User: A cysteine sits among the hydrophobic strand residues of a site on non-structural protein 3a from Tegacovirus. What makes a nanobody better suited to this surface?

The target is: MDIVKSIYTSVDAVLDELDCAYFAVTLKVEFKTGKLLVCIGFGDTLLAAKDKAYAKLGLSIIEEVNSHIVV

The starting binder is: EVQLLESGGGEVQPGGSLRLSCAASGFTLRTYSVSWYRQAPGKQREWVSTIFIGGLTVYAESVKGRFTISRDNAKNTLYLQMSSLRAEDTAVYYCAKHPSGDDPLWLTDIDYWGQGTLVTVKP

Co-folded model of the target and the binder:
Amino acid sequence: MDIVKSIYTSVDAVLDELDCAYFAVTLKVEFKTGKLLVCIGFGDTLLAAKDKAYAKLGLSIIEEVNSHIVV
Amino acid sequence: EVQLLESGGGEVQPGGSLRLSCAASGFTLRTYSVSWYRQAPGKQREWVSTIFIGGLTVYAESVKGRFTISRDNAKNTLYLQMSSLRAEDTAVYYCAKHPSGDDPLWLTDIDYWGQGTLVTVKP
């Protein structure tokens, strides 16, 4: 999170093909470098969707940090 | 060769509506994330909206509720329906192709840009 400037979060209720509702949590992430990232998590609860969105963000942060560590 | 050709720009009064089009060639629109950007005079190009391969749409906060991104896969064309236009929406609007179709998506990673279409909202 040290390289992240801001996170904007939005939540939507979405219907699947069987008209069963689930949540989509969208993170729009601005990095201190000016890069912008979108991560989306889905789940049958808001917490599950949020956790999945943040898991994707965590992996993307690791990739971004590693891309600046030249071997 | 990948090409993106925007059209539909013009002058409009505040509160008015326009629909922008972006005809894509050289790739299948449905298989990539595609976005609209805009650049107002004297400002940096800013992200407006993205549609992902699965049909999910995301918007910049400044346009949410007023703009709608959509696509017609049969025509290989991206759209931006703009309504409740304001003077601050005056800009050249660009469509852009991302190198991938899914999230996580770096909005700043762009393969190809269109040439742009001018939208002017009169004061």
């Amino acid at each position: 999170m040290d390289i992240v400037k801001s996170i904007y979060t939005s939540v939507d209720a979405v219907l699947d093909e069987l008209d069963c509702a689930y949540f989509a949590v969208t993170l729009k992430v601005e990095f201190k470098t000016g890069k912008l990232l979108v991560c989306i998590g889905f789940g049958d609860t808001l917490l599950a969707a949020k956790d999945k969105a943040y898991a994707k963000l965590g992996l993307s942060i690791i990739e971004e940090v590693n891309s600046h560590i030249v071997v | 060769e990948v090409q993106l050709l925007e059209s539909g720009g013009g002058e409009v009064q505040p509160g008015g509506s326009l629909r922008l089009s972006c005809a894509a060639s050289g790739f299948t629109l449905r298989t990539y994330s595609v976005s609209w950007y805009r650049q107002a005079p004297g400002k940096q190009r800013e992200w407006v909206s993205t549609i992902f391969i699965g049909g999910l749409t995301v918007y910049a906060e400044s346009v949410k509720g007023r703009f709608t991104i959509s696509r017609d896969n049969a025509k290989n064309t991206l759209y931006l329906q703009m309504s409740s236009l304001r003077a601050e929406d005056t800009a050249v609007y660009y469509c852009a192709k991302h190198p991938s179709g899914d999230d996580p998506l770096w909005l700043t990673d762009i393969d190809y840009w269109g040439q742009g279409t001018l939208v002017t909202v009169k004061p």

Reply: All structures and binding effects here are computed, not measured. Numbering runs sequentially along each chain, without an antibody scheme.

The binder's CDR3 loop lies along the target strand holding that cysteine, Cys39, and hydrogen-bonds to its backbone at Leu36, Val38 and Ile40. CDR2 covers target Val38, Ile40 and Phe42. This design is the first incumbent, the best so far, on which edits are made.

User: Does changing binder Asp103 to Ile weaken or strengthen the grip?

Reply: It weakens the predicted grip. Asp103, in CDR3, forms a salt bridge with target Lys56 and a hydrogen bond to the backbone of target Ile40. The design has no reliable pose, but losing the negative charge is a plausible cost.

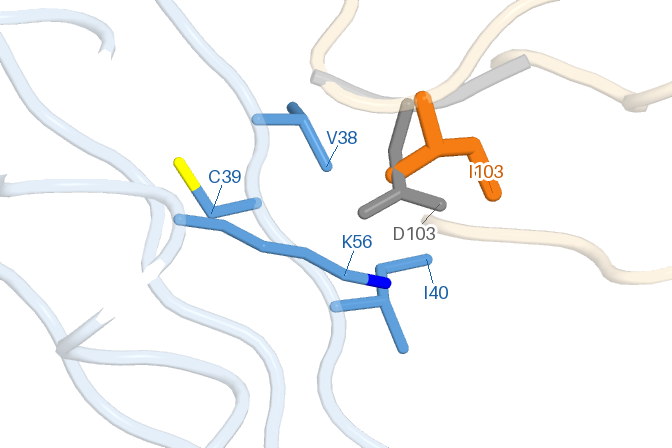
Binder Asp103 to Ile, with the old side chain gray, the new one orange, and target Val38, Cys39, Ile40 and Lys56 blue. These views use one predicted model apiece and draw its polar contacts as dashes; the text counts only contacts that most of the models share.

User: Is the design with Leu56 to Phe and Leu107 to Arg a weaker or stronger partner?

Reply: Far weaker, the prediction says. Binder Leu56 rests on target Ile40 and Phe42, and binder Leu107 on target Leu36 and Val38. No dependable pose emerges; either a larger ring or a charge could disturb these hydrophobic contacts.

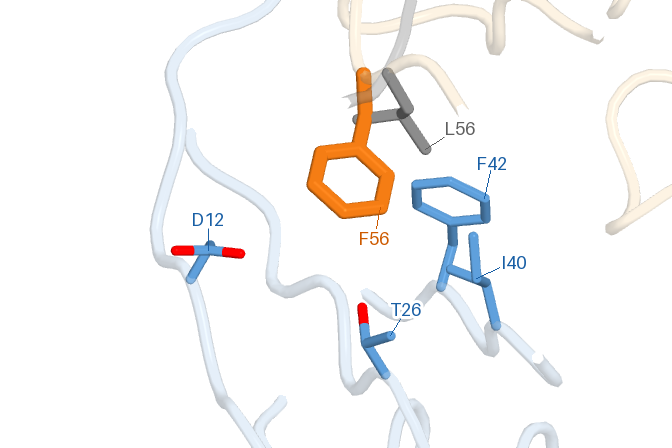
Binder Leu56 to Phe beside target Asp12, Thr26, Ile40 and Phe42.

User: If the binder carries Asp103 to Asn and Pro104 to Val, does binding get stronger?

Reply: No, it is predicted to weaken. Binder Val104 keeps proline's contacts with target Cys39 and Lys56. Binder Asn103 pairs backbones with target Ile40 and touches Phe42, but the salt bridge is gone, which may explain the decline.

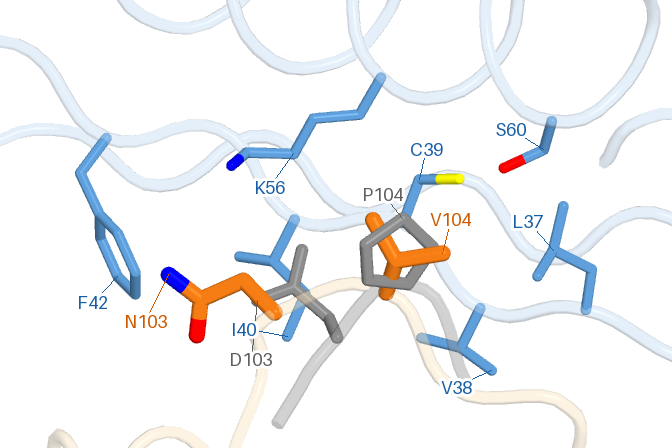
Binder Asp103 to Asn and Pro104 to Val near target Cys39, Ile40, Phe42 and Lys56.

User: Do Leu105 to Lys and Trp106 to Ser loosen or tighten the hold?

Reply: They greatly loosen the modelled hold. Binder Leu105 bonds through its backbone to target Val38, while binder Trp106 spreads across target Phe31, Lys35, Leu36, Leu37 and Glu64. Serine probably cannot cover that patch, though the pose is uncertain and the lysine may also contribute.

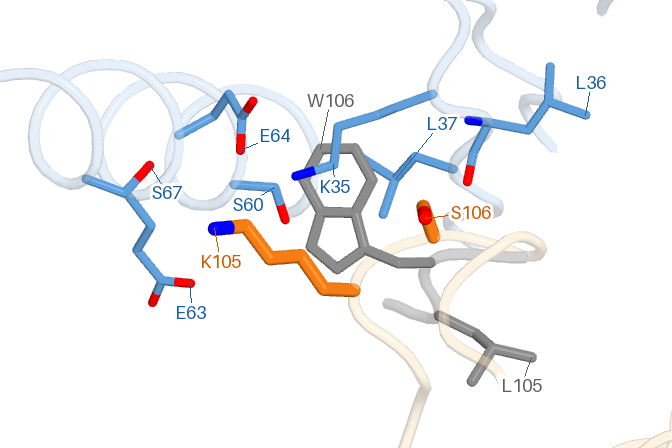
Binder Leu105 to Lys and Trp106 to Ser, laid onto the incumbent's pose near target Lys35, Leu37 and Glu64.

User: Do Pro104 to Asn and Leu105 to Ile make a weaker or stronger partner?

Reply: Weaker, as computed. Binder Pro104 sits against target Cys39 and Lys56, just before the backbone bond made by binder Leu105. Either replacement might alter the loop's shape, but there is no trustworthy structure to show it.

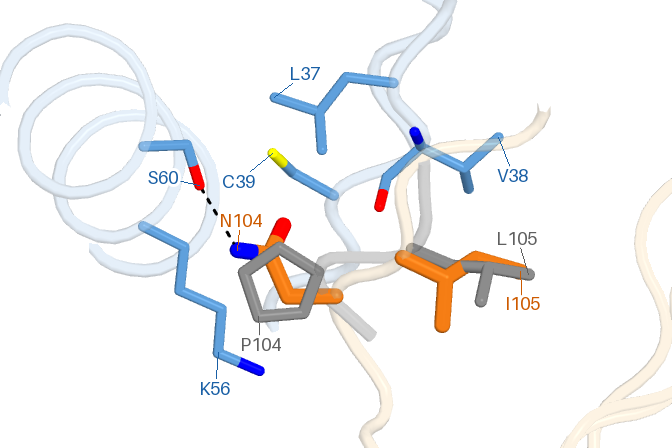
Binder Pro104 to Asn and Leu105 to Ile beside target Val38, Cys39 and Lys56.

User: With Phe52 to Ser and Leu105 to Ala, does binding improve?

Reply: No, predicted binding falls sharply. Phe52, in the binder's CDR2, covers target Val38 and Ile40, which a small polar serine would probably leave exposed. The design cannot be placed reliably, and alanine's share is unknown.

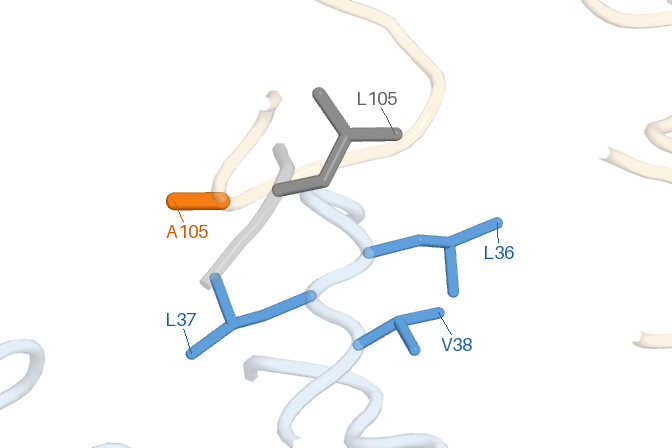
Binder Leu105 to Ala, laid onto the incumbent's pose by target Leu36, Leu37 and Val38.

User: Do Phe52 to Met and Leu107 to Gln weaken or strengthen the grip?

Reply: They weaken it greatly in the prediction. Both original binder residues touch target Val38. The new pose is unresolved, but a flexible methionine and a polar glutamine may enclose that hydrophobic residue less well.

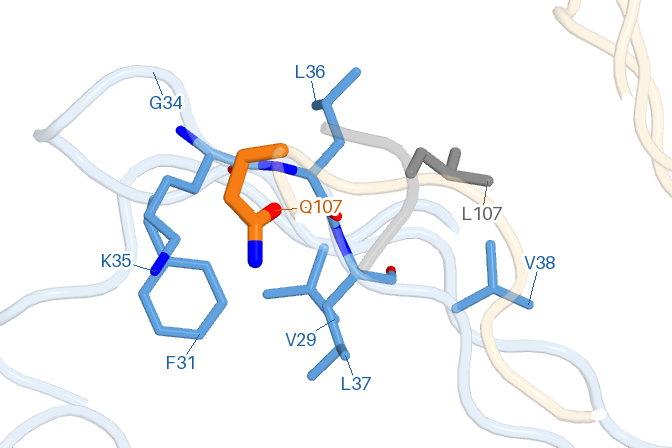
Binder Leu107 to Gln, laid onto the incumbent's pose near target Lys35, Leu36 and Val38.

User: Is the design with Pro104 to Gln and Leu107 to Phe a weaker or stronger partner?

Reply: Much weaker, the model suggests. Phenylalanine is hydrophobic, yet may be too bulky for leucine's place against target Leu36 and Val38. No convincing pose results, and the glutamine could also be responsible.

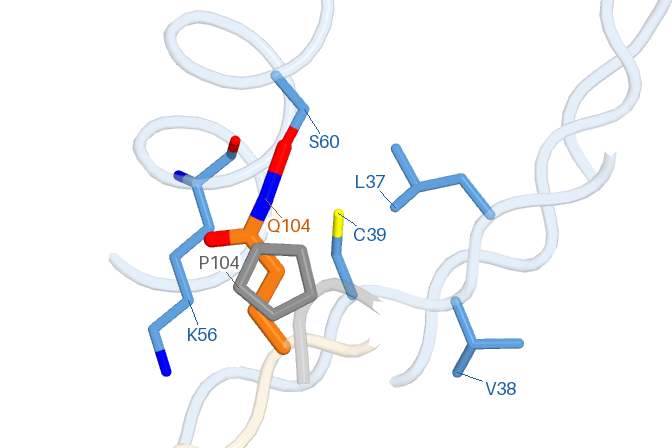
Binder Pro104 to Gln beside target Cys39, Lys56 and Ser60.

User: If the binder carries Asp103 to Ser and Pro104 to Ser, does it bind more strongly?

Reply: No, it is expected to bind far more weakly. The serines remove both the charge facing target Lys56 and proline's backbone restraint. Either loss could matter, although the new contacts are uncertain.

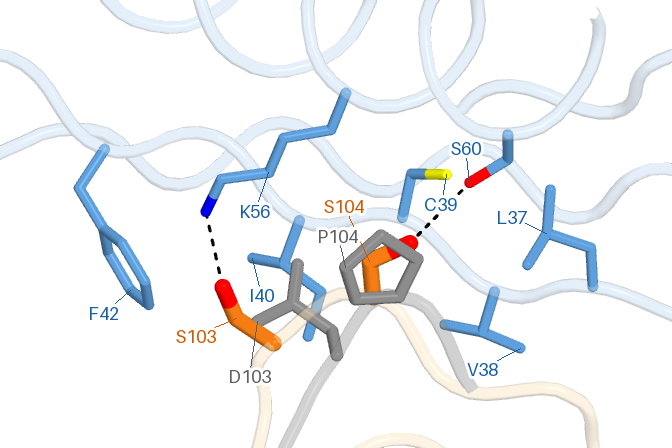
Binder Asp103 to Ser and Pro104 to Ser near target Cys39, Ile40 and Lys56.

User: Do Leu56 to Ile and Thr108 to Glu loosen or tighten the hold?

Reply: They tighten the predicted hold, and this design becomes the incumbent. Binder Thr108 touches target Lys35 and Leu36; glutamate gives up Leu36 but forms a salt bridge with Lys35. Binder Ile56 keeps target Ile40 and loses Phe42, while binder Glu61 loses its hydrogen bond to target Tyr8. The charge pair may outweigh these losses, but neither edit is isolated.

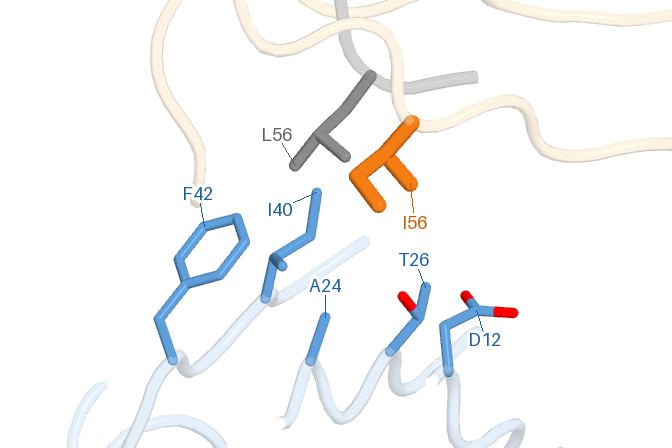
Binder Leu56 to Ile beside target Asp12, Ala24, Ile40 and Phe42.

User: Do Asp103 to Leu and Pro104 to Leu make a weaker or stronger partner?

Reply: Far weaker, by prediction. Binder Leu103 touches target Ile40 and Phe42, and binder Leu104 adds target Leu37 and Cys39 to proline's contact with Lys56. This hydrophobic packing apparently cannot make up for the missing salt bridge.

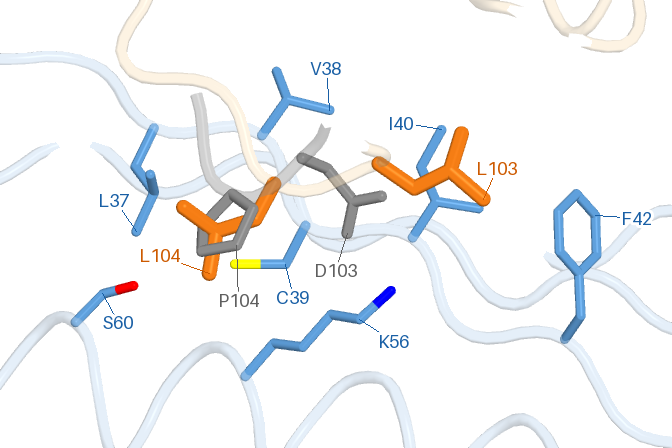
Binder Asp103 to Leu and Pro104 to Leu near target Leu37, Ile40, Phe42 and Lys56.

User: With Thr31 to Ser and Glu108 to Thr, does binding get stronger?

Reply: No, computed binding weakens instead. Binder position 31, in CDR1, has no lasting target contact with either side chain. Threonine at 108 loses the salt bridge to target Lys35 and makes no stable contact, which seems the likelier cause.

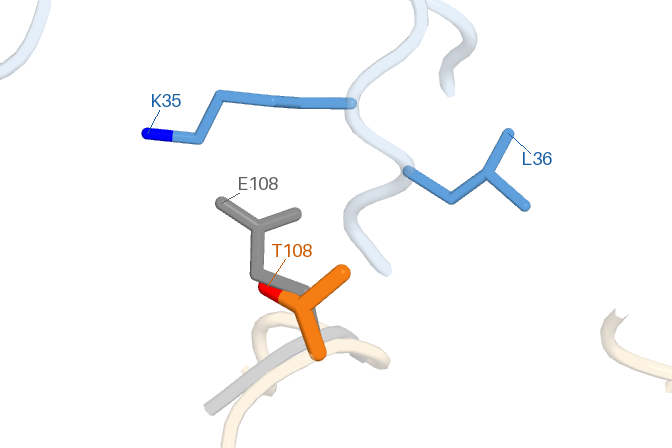
Binder Glu108 to Thr beside target Lys35 and Leu36.

User: Do Pro104 to Thr and Glu108 to Asp weaken or strengthen the grip?

Reply: They strengthen the modelled grip, so both join the incumbent. Binder Thr104 only grazes target Lys56, where proline packed, along with Leu37, Val38, Cys39 and Ser60. Binder Asp108 just brushes target Lys35, without the salt bridge. Binder Asp103 now bonds to target Ile40 through its own backbone and stops packing against Cys39 and Lys56, though its salt bridge stays. The loop may settle differently, but the contacts do not clearly explain the gain.

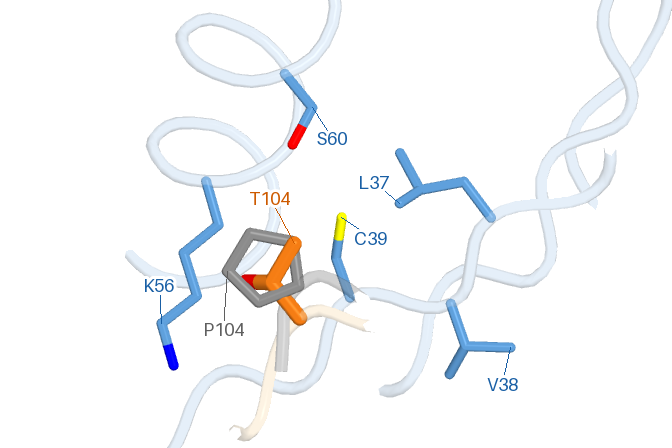
Binder Pro104 to Thr among target Leu37, Val38, Cys39, Lys56 and Ser60.

User: Is the design with Trp106 to Val and Asp108 to Lys a weaker or stronger partner?

Reply: Much weaker, as predicted here. Valine is probably too small to replace tryptophan across target Phe31, Lys35, Leu37 and Glu64, and the new lysine could repel target Lys35. Neither idea has a reliable pose behind it.

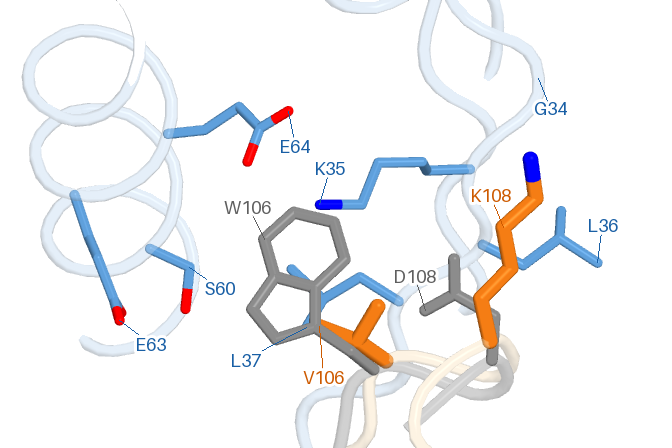
Binder Trp106 to Val and Asp108 to Lys, laid onto the incumbent's pose near target Lys35, Leu37 and Glu64.

User: If the binder carries Ser33 to Gly and Asp108 to Glu, does binding improve?

Reply: No, it is expected to weaken. Binder Glu108 makes fuller contact with target Lys35 but forms no salt bridge, and binder position 33 has no steady contact either way. The contacts leave this unexplained, though glycine might loosen CDR1.

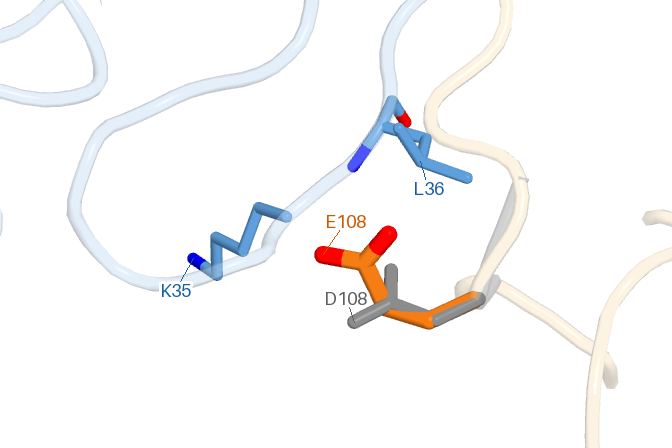
Binder Asp108 to Glu beside target Lys35 and Leu36.

User: Do Leu107 to Tyr and Asp108 to Asn loosen or tighten the hold?

Reply: They loosen the computed hold severely. Tyrosine may crowd leucine's place on target Leu36 and Val38, while asparagine removes a negative charge near target Lys35. The resulting pose is too uncertain to tell which matters.

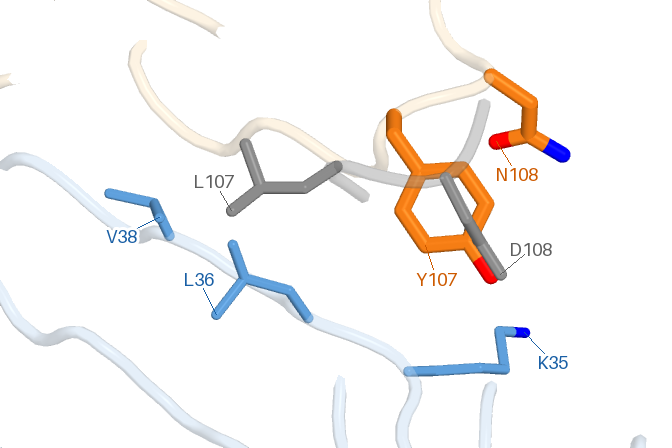
Binder Leu107 to Tyr and Asp108 to Asn by target Lys35, Leu36 and Val38.

User: Do Phe52 to Leu and Asp103 to Met make a weaker or stronger partner?

Reply: Far weaker, the model suggests. Binder Leu52 still reaches target Ile40 but misses Val38. Binder Met103 keeps the backbone bond and lies against target Ile40, Phe42 and Lys56, but cannot form the salt bridge. Both losses may contribute.

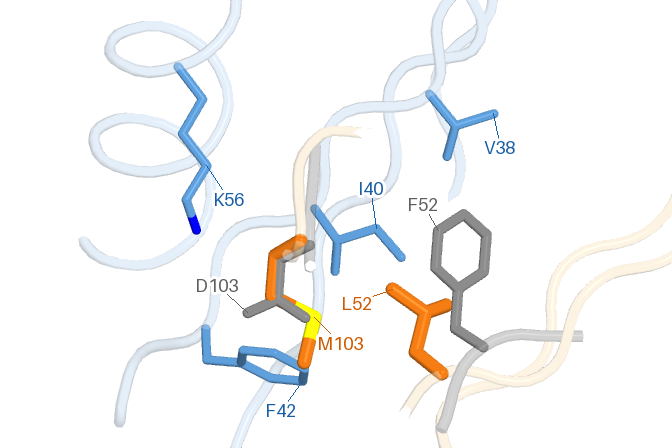
Binder Phe52 to Leu and Asp103 to Met near target Val38, Ile40, Phe42 and Lys56.

User: With Val58 to Ala, does binding get stronger?

Reply: No, predicted binding drops steeply. Val58, in the binder's CDR2, rests on target Val38, a contact alanine loses. The salt bridge between binder Glu61 and target Lys28 also disappears, suggesting that valine helps seat the neighbouring framework.

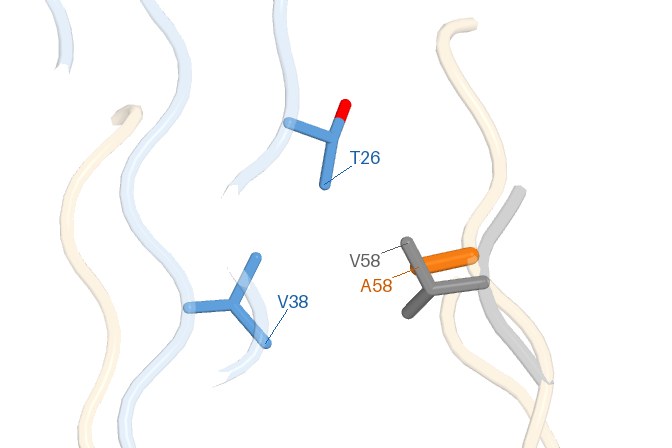
Binder Val58 to Ala beside target Thr26 and Val38.

User: Does Gly54 to Arg weaken or strengthen the grip?

Reply: It strengthens the predicted grip and joins the incumbent. Gly54, in the binder's CDR2, has no lasting target contact, whereas arginine lies against target Phe42. Its long chain and flat, positive tip suit an aromatic ring, which plausibly explains the gain.

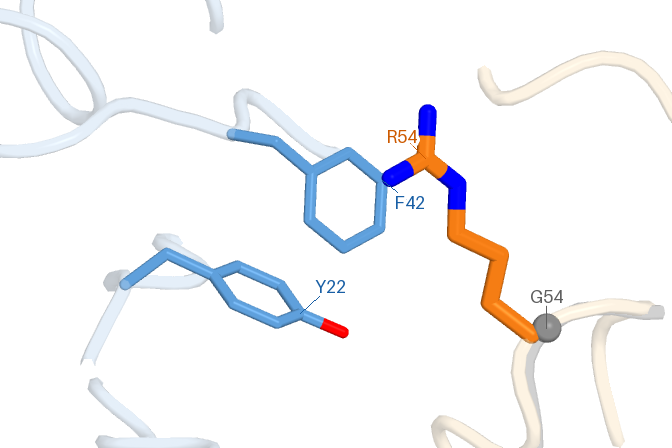
Binder Gly54 to Arg beside target Tyr22 and Phe42.

User: Which design ranks highest overall?

Reply: The one carrying Gly54 to Arg, Leu56 to Ile, Pro104 to Thr and Thr108 to Asp, which is predicted to bind far better than the start and has a confidently modelled interface.

Its sequence is: EVQLLESGGGEVQPGGSLRLSCAASGFTLRTYSVSWYRQAPGKQREWVSTIFIRGITVYAESVKGRFTISRDNAKNTLYLQMSSLRAEDTAVYYCAKHPSGDDTLWLDDIDYWGQGTLVTVKP

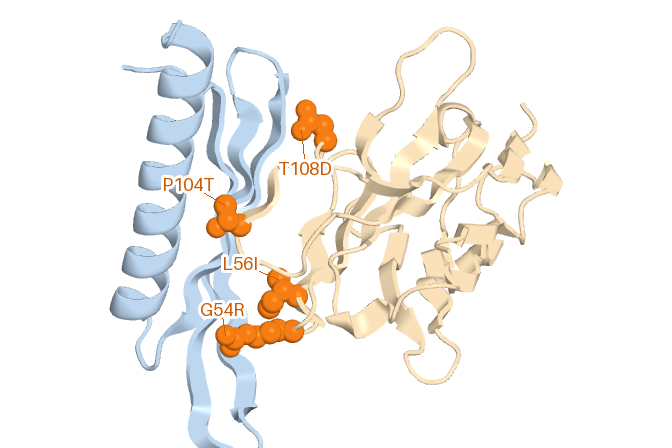
The whole final complex, with the target pale blue, the binder pale orange and side chains that differ from the start as orange spheres.

User: What does this target want from a binder?

Reply: The predictions favor a CDR3 whose backbone at positions 103, 105 and 107 pairs with target Ile40, Val38 and Leu36. Along it, they favor a negative Asp103 facing target Lys56, a broad aromatic Trp106 over target Phe31 and Leu37, and an aliphatic Leu107. Binder Thr104 and Asp108 are favored as a pair, though neither keeps a steady contact in the final model.

In CDR2, they favor hydrophobic Phe52, Ile56 and Val58 over target Val38 and Ile40, with Arg54 against target Phe42. Framework Trp47 and Glu61 add packing and a salt bridge at target Lys28.

They argue against removing the charge at binder position 103 or shrinking Val58. On the less direct evidence of paired edits, they also disfavor losing the rings of Phe52 or Trp106, and putting a charged, polar or aromatic side chain at 107.